Interviewer: The target is a phage tail assembly chaperone, TAC, from Lactobacillaceae: MSKVLGFKSFTLPINGKDEKFSFNMRFSELLDEFVKGTNNGITFEVGLKMVMSKLIMEESPIALRDILLVANHAVGGKLTVKTLNDYFEEDGTDLDALSQMVITNLEETRFTSKVVAAVQKQAAAQ

The starting binder is a nanobody, numbered sequentially along its chain: QVQLQESGGGLVQAGGSLRLSCAASGNTRRLFLMGWYRQAPGKEREFVAAIFWGGGANYADSVKGRFTISRDNAKNTVYLQMNSLKPEDTAVYYCASFEGGYWGQGTQVTVSS

The predicted pose of the binder on its target:
């Protein structure tokens, strides 16, 4: 486990291209805009917890897709919902493995680590 | 840091087979998705195949049915079995770890007609 938290990034081979994803400060800004735009009147921390809960506790492919989309746009990517849906539907795409990779990266990212840990603790108490 | 080392390249006649290996070392706890790219002279690097830690795999259309990617998680090693090789498969083949963006040094595959 990392003792020093920074901002994590990775790539995925989508349509034969190395698409980039990052949980940098721009990701935090874009995710904040996303959660406020779909959940009027909530704070960023509450909205982030809602998205993380859907990913971790509900195993939602929609939450996974939305996180990936925002992380791609955070580094100037131009992935669309359609392109990510198509990638998710490929026979070889392992959504469980992909979810775990995303969760692990968010656990190790400075801004999101505390929220992820709180959601994980809540899930274990059920 | 992850270090990736390819092996298994060489010269083979068309119709033949080769098996590439990619051994990962260093901080290998999180090799969720690994794969292969290739680059022929004068061409851009292109995706070949990728495999998740659980075994799910994706392939480029040009290699489907001929190439099989596999992995041994206990050895932190990924393999590419290349069958029915064609001259157009000639390239330097690169191993990649998609998390963190690590690349190997490449191994030459040459398919003679």
């Amino acid at each position: 486990m990392s003792k020093v938290l920074g901002f994590k990034s990775f790539t995925l081979p989508i349509n034969g291209k190395d698409e980039k994803f990052s949980f940098n400060m721009r990701f935090s800004e874009l995710l904040d805009e996303f959660v406020k735009g779909t959940n009027n009147g909530i704070t960023f921390e509450v909205g982030l917890k809602m998205v993380m809960s859907k990913l971790i506790m509900e195993e939602s492919p929609i939450a996974l897709r939305d996180i990936l989309l925002v992380a791609n746009h955070a580094v100037g990517g131009k992935l669309t919902v359609k392109t990510l849906n198509d990638y998710f539907e490929e026979d070889g795409t392992d959504l469980d493995a992909l979810s775990q990779m995303v969760i692990t990266n968010l656990e190790e990212t400075r801004f999101t680590s505390k929220v992820v840990a709180a959601v994980q603790k809540q899930a274990a108490a059920q | 840091q992850v270090q990736l080392q390819e092996s298994g390249g060489g010269l083979v006649q068309a119709g033949g087979s080769l098996r590439l290996s990619c051994a990962a070392s260093g901080n290998t706890r999180r090799l969720f998705l690994m794969g292969w790219y290739r680059q022929a002279p004068g061409k851009e690097r292109e995706f070949v195949a990728a495999i998740f830690w659980g075994g799910g795999a994706n392939y480029a259309d040009s290699v489907k049915g001929r190439f099989t990617i596999s992995r041994d998680n206990a050895k932190n090693t990924v393999y590419l079995q290349m069958n029915s090789l064609k001259p157009e498969d000639t390239a330097v083949y690169y191993c990649a770890s998609f998390e963190g963006g690590y690349w190997g040094q490449g191994t030459q595959v040459t398919v003679s007609s």

Where do they meet?

Designer: Every structure and outcome here is computed; none is measured. The binder's F32 in CDR1 rests on the target's helical Q100, M101 and T104. In CDR2, F52 covers target T93, D94, A97 and L98, while N58 hydrogen-bonds to target E90. F98 in CDR3 lies on the target's strand at T11 and P13. From the framework, F47 meets target P13 and G16, and Y37 hydrogen-bonds to target D18.

Interviewer: Is the A50K variant predicted to bind more weakly than the starting design, or more strongly?

Designer: Much more weakly, the prediction says. Alanine 50 in CDR2 only grazes the target's P13, and with lysine no reliable complex emerges. A long, charged side chain may not fit there.

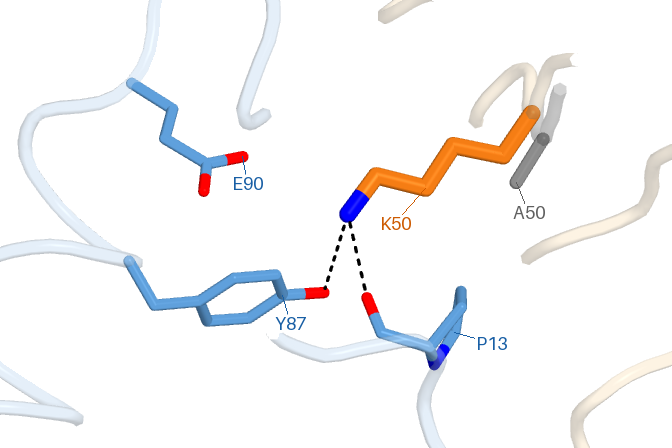
Binder swap A50K near target P13, Y87 and E90, with the old side chain gray, the new one orange and target residues blue. In every panel, a dashed line is a polar contact in that particular model; the discussion ignores those that don't recur across predictions.

Interviewer: Before I put A50W on the order sheet, is it expected to hurt binding?

Designer: Yes, predicted binding suffers badly, and the placement is again uncertain. Both a charged and an aromatic replacement fare poorly, so I infer that space beside the target's P13 is tight.

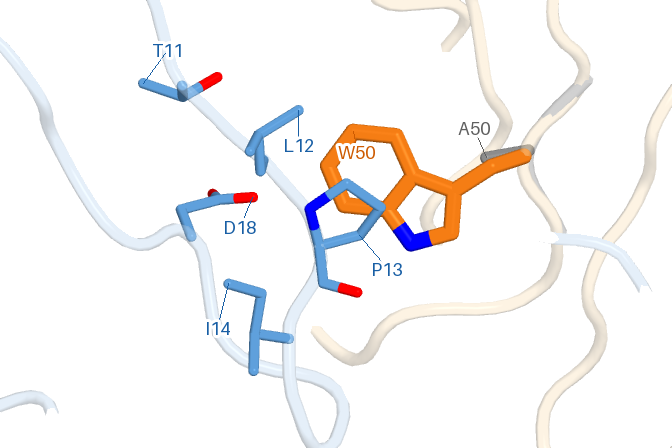
A50W laid onto the earlier pose, near target T11, L12, P13, I14 and D18.

Interviewer: Claim: A57L with F98W beats the running best. Agree?

Designer: Disagree; it is predicted to bind far worse. The binder's A57 in CDR2 makes a backbone hydrogen bond with target G92, and F98 sits against target T11 and P13. Enlarging both leaves no dependable pose, and either could be responsible.

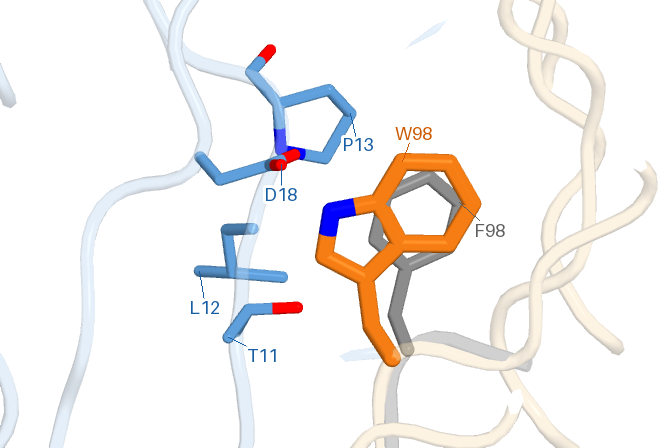
F98W laid onto the earlier pose, near target T11, L12, P13 and D18.

Interviewer: I only have budget for improvements. Does R29W qualify?

Designer: It doesn't; predicted binding is flat. Arginine 29 in CDR1 has no lasting contact, and tryptophan merely brushes the target's E108. The position seems too peripheral for a large ring to help.

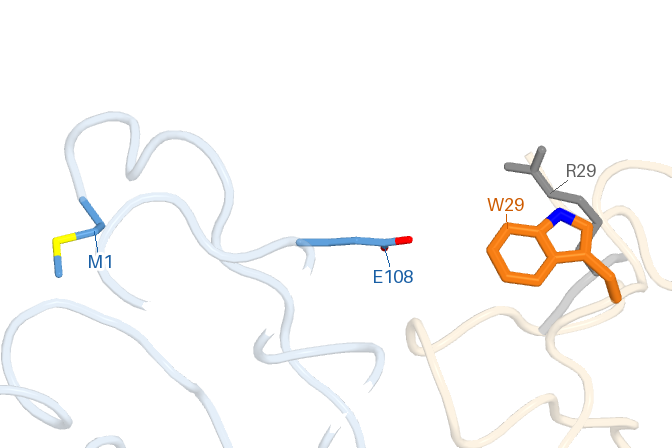
R29W with target M1 and E108.

Interviewer: Is modelled binding weaker or stronger with G56L?

Designer: Far weaker, by the prediction. Glycine 56 in CDR2 lightly touches the target's G92, and the leucine variant finds no convincing pose. Glycine permits close approaches and unusual backbone angles, and this loop may need either.

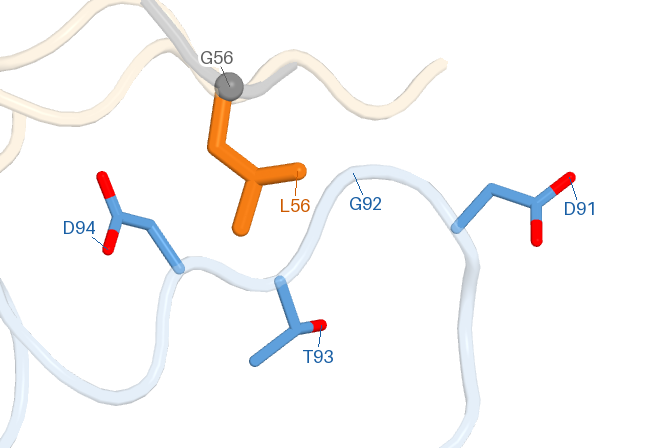
G56L laid onto the earlier pose, near target D91, G92, T93 and D94.

Interviewer: Would ordering F32L with E99R cost me any predicted binding?

Designer: Yes, the computed loss is large. The swaps remove the binder's ring from target Q100, M101 and T104 and reverse a CDR3 charge that skims target F10, M101 and N105. No trustworthy complex results, and I can't separate the two effects.

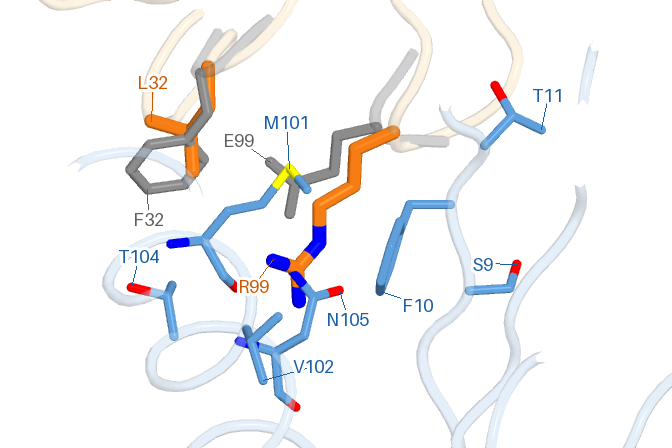
F32L and E99R laid onto the earlier pose, near target S9, F10, T11, M101, V102, T104 and N105.

Interviewer: Suppose I say L33R with G56R is predicted to be a better binder.

Designer: I disagree; it is expected to be far worse. The binder's L33 in CDR1 sits at the edge of target L12, P13 and Y87, largely nonpolar company for an arginine, and position 56 again loses its glycine. Either might explain why no clear pose appears.

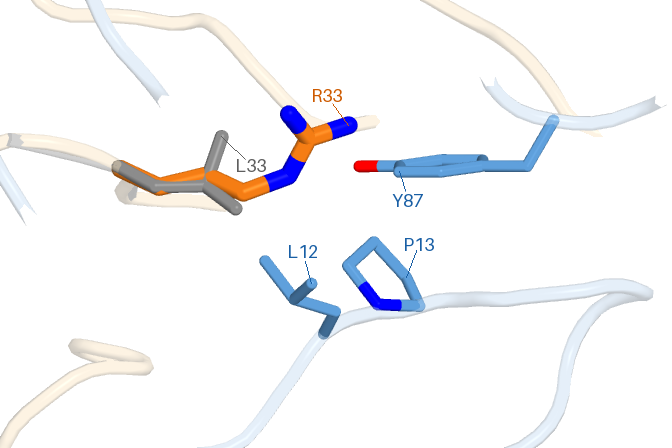
L33R laid onto the earlier pose, near target L12, P13 and Y87.

Interviewer: Does G54A earn a place in my budget?

Designer: It does; predicted binding goes up, making this the running best. Either residue at this CDR2 position just grazes the target's D94, and the binder's W53 loses its contact with target A97. The contacts don't explain the gain, though alanine might stiffen the loop.

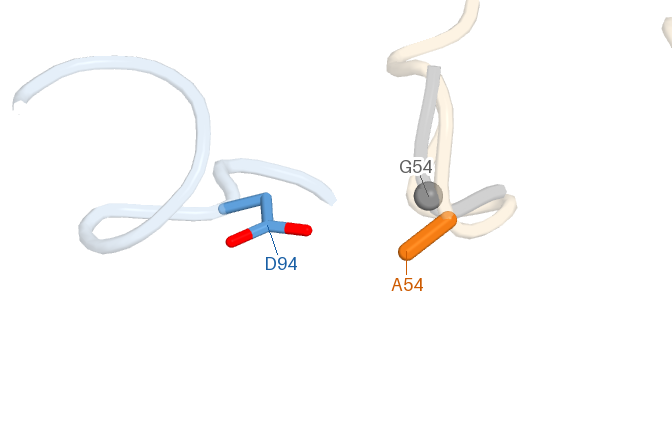
G54A with target D94.

Interviewer: For N58K with E99D, is predicted binding weaker than in the running best, or stronger?

Designer: Much stronger, the prediction says, so both swaps carry forward. The binder's N58 offers a hydrogen bond to target E90. Lysine makes that a salt bridge, hydrogen-bonds to target T93 and the D91 backbone, and lies against Y87 and T93. Its long chain and positive tip seem suited to this acidic loop.

Meanwhile, binder position 99 trades packing on target M101 for packing on F10 and a hydrogen bond to N105. This variant alone can't divide the credit.

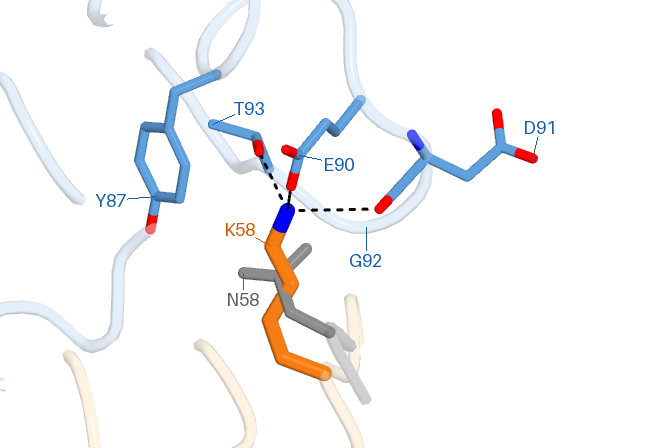
N58K with target Y87, E90, D91, G92 and T93.

Interviewer: Before I order K58N with F98Y, does that hurt?

Designer: Yes, predicted binding drops steeply. Back as asparagine, binder position 58 keeps just a hydrogen bond to target E90. Tyrosine 98 retains phenylalanine's packing and backbone bond to target T11, and adds contact with L12. I suspect the lost lysine network, but the new hydroxyl could also contribute.

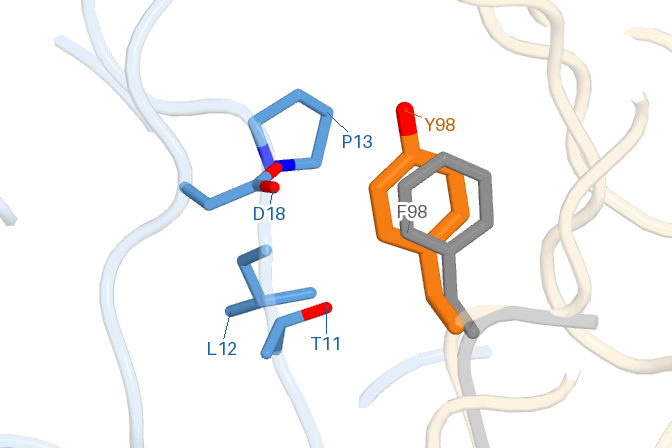
F98Y with target T11, L12, P13 and D18.

Interviewer: Claim: as modelled, W53T is a better binder than the running best. Agree?

Designer: Agree, it is predicted to bind better, and it becomes the running best. In this background neither tryptophan nor threonine at this CDR2 position holds a steady target contact, and the binder's L33 eases off target M101. So the contacts offer no explanation; perhaps a smaller residue suits the loop.

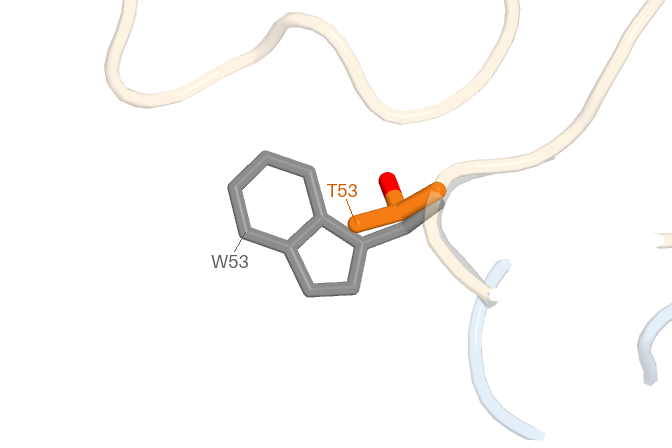
W53T, with no target residue close enough to be drawn.

Interviewer: Does A57L with K58Q qualify as an improvement?

Designer: It doesn't; predicted binding goes down. The binder's leucine 57 only skims target G92, much as alanine does. Glutamine 58 hydrogen-bonds to target Y87 and T93 but gives up the salt bridge to E90 and the bond to D91's backbone. Losing the charge plausibly matters, though the leucine may share the blame.

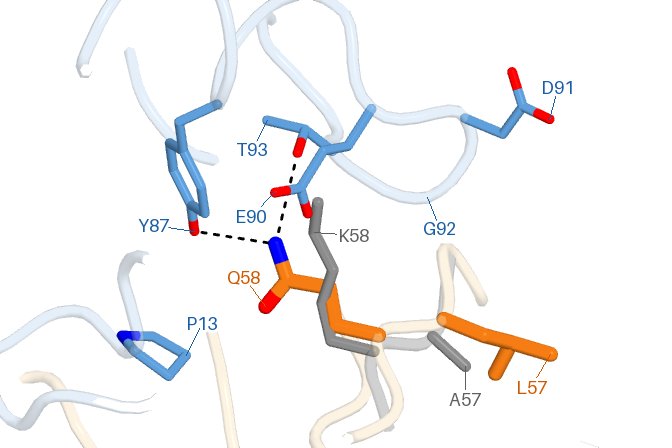
K58Q and A57L with target P13, Y87, E90, D91, G92 and T93.

Interviewer: Is the L33V variant expected to be weaker or stronger?

Designer: Probably neither; it is predicted to roughly equal the running best, so leucine stays. The binder's valine settles against target M101, which leucine only brushes along with L12 and P13. Gains and losses elsewhere may cancel: binder A54 gains a backbone hydrogen bond to target D94, for instance, while binder R30 loses its bond to target N105.

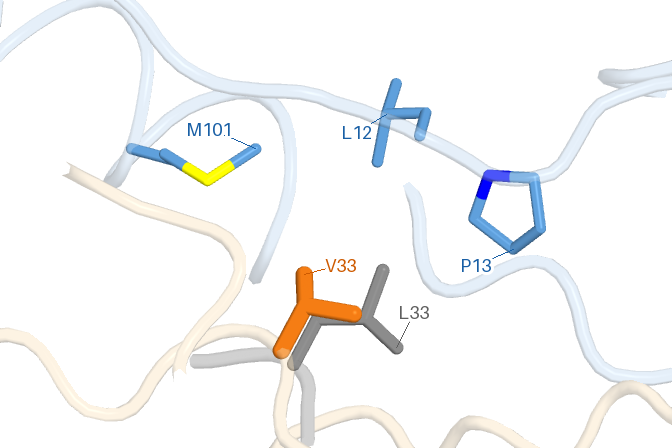
L33V with target L12, P13 and M101.

Interviewer: If I order R30D, is binding expected to suffer?

Designer: Yes, the predicted loss is large. In the running best, R30 in CDR1 forms a salt bridge with target E108, hydrogen-bonds to N105 and leans on T104, despite the positive K8 nearby. Aspartate loses those contacts and puts a negative charge beside E108, likely turning attraction into repulsion. The binder's D99 also lets go of target N105.

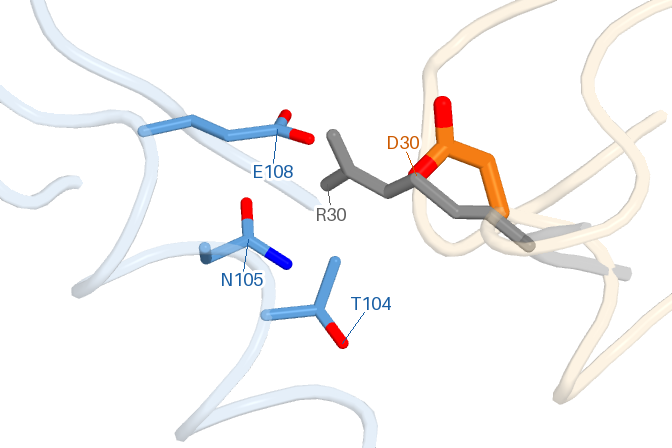
R30D with target T104, N105 and E108.

Interviewer: I claim D99E improves computed binding. Do you agree?

Designer: No, it is predicted to bind far worse. The binder's glutamate still hydrogen-bonds to target N105 and adds a bond to T104, but shifts from F10 to M101, while binder R30 loses its bond to N105. The charge is unchanged, so the extra methylene probably puts the acid in a poorer position. That suggests aspartate contributed to the earlier paired gain.

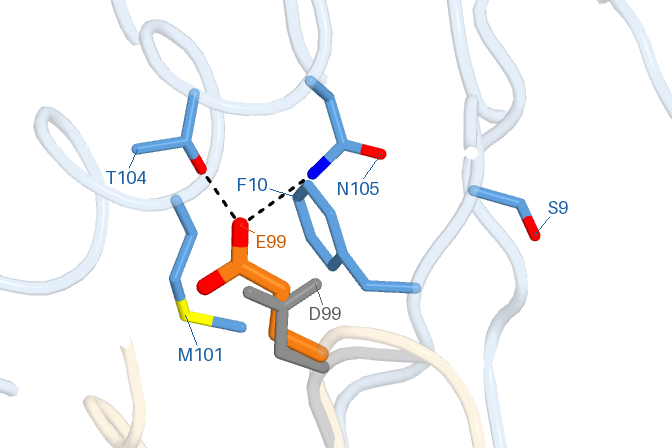
D99E with target S9, F10, M101, T104 and N105.

Interviewer: Would K58I make my budget?

Designer: It wouldn't; predicted binding falls sharply. The binder's isoleucine still rests on target Y87 and G92 but cannot make the salt bridge to E90 or the hydrogen bonds to D91 and T93. Nonpolar contact alone appears to be a poor substitute for lysine's charged tip.

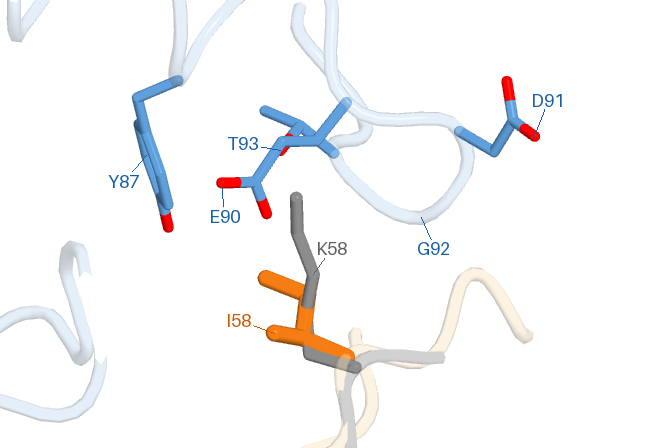
K58I with target Y87, E90, D91, G92 and T93.

Interviewer: Which design comes out best overall?

Designer: The one carrying W53T, G54A, N58K and E99D, predicted to bind far better than the start: QVQLQESGGGLVQAGGSLRLSCAASGNTRRLFLMGWYRQAPGKEREFVAAIFTAGGAKYADSVKGRFTISRDNAKNTVYLQMNSLKPEDTAVYYCASFDGGYWGQGTQVTVSS

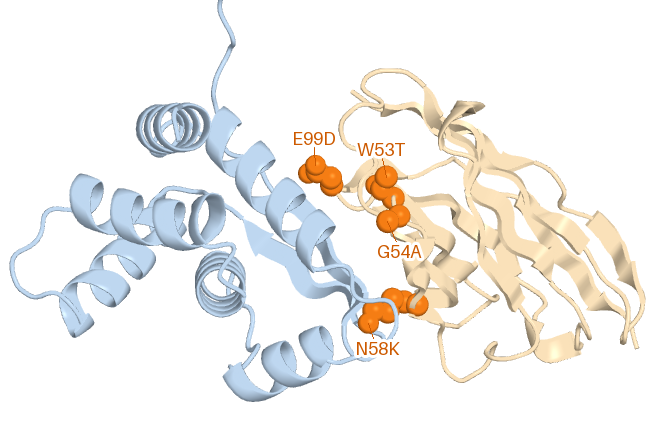
The whole final complex, with the target pale blue, the binder pale orange and side chains that differ from the start as orange spheres.

Interviewer: What does this target want from a binder?

Designer: The predictions favor positive charges facing its acids: binder K58 at target E90 and the adjoining loop, and binder R30 at target E108. At binder position 99 they favor the short aspartate, beside target F10 and N105.

Aromatic residues carry much of the remaining modelled interface, though none is swapped alone: binder F32 on target Q100 and M101, F52 on the stretch from G92 to L98, F47 and F98 on P13, and Y37 at D18. The backbones of binder F98 and G100 also pair with the target's strand at T11 and S9.

Within CDR2, the predictions favor threonine at 53 and alanine at 54, for reasons the contacts leave open, and keeping A50 and G56 small. They argue against bulk at those two positions, an acid at 30, a longer acid at 99 and giving up the lysine at 58.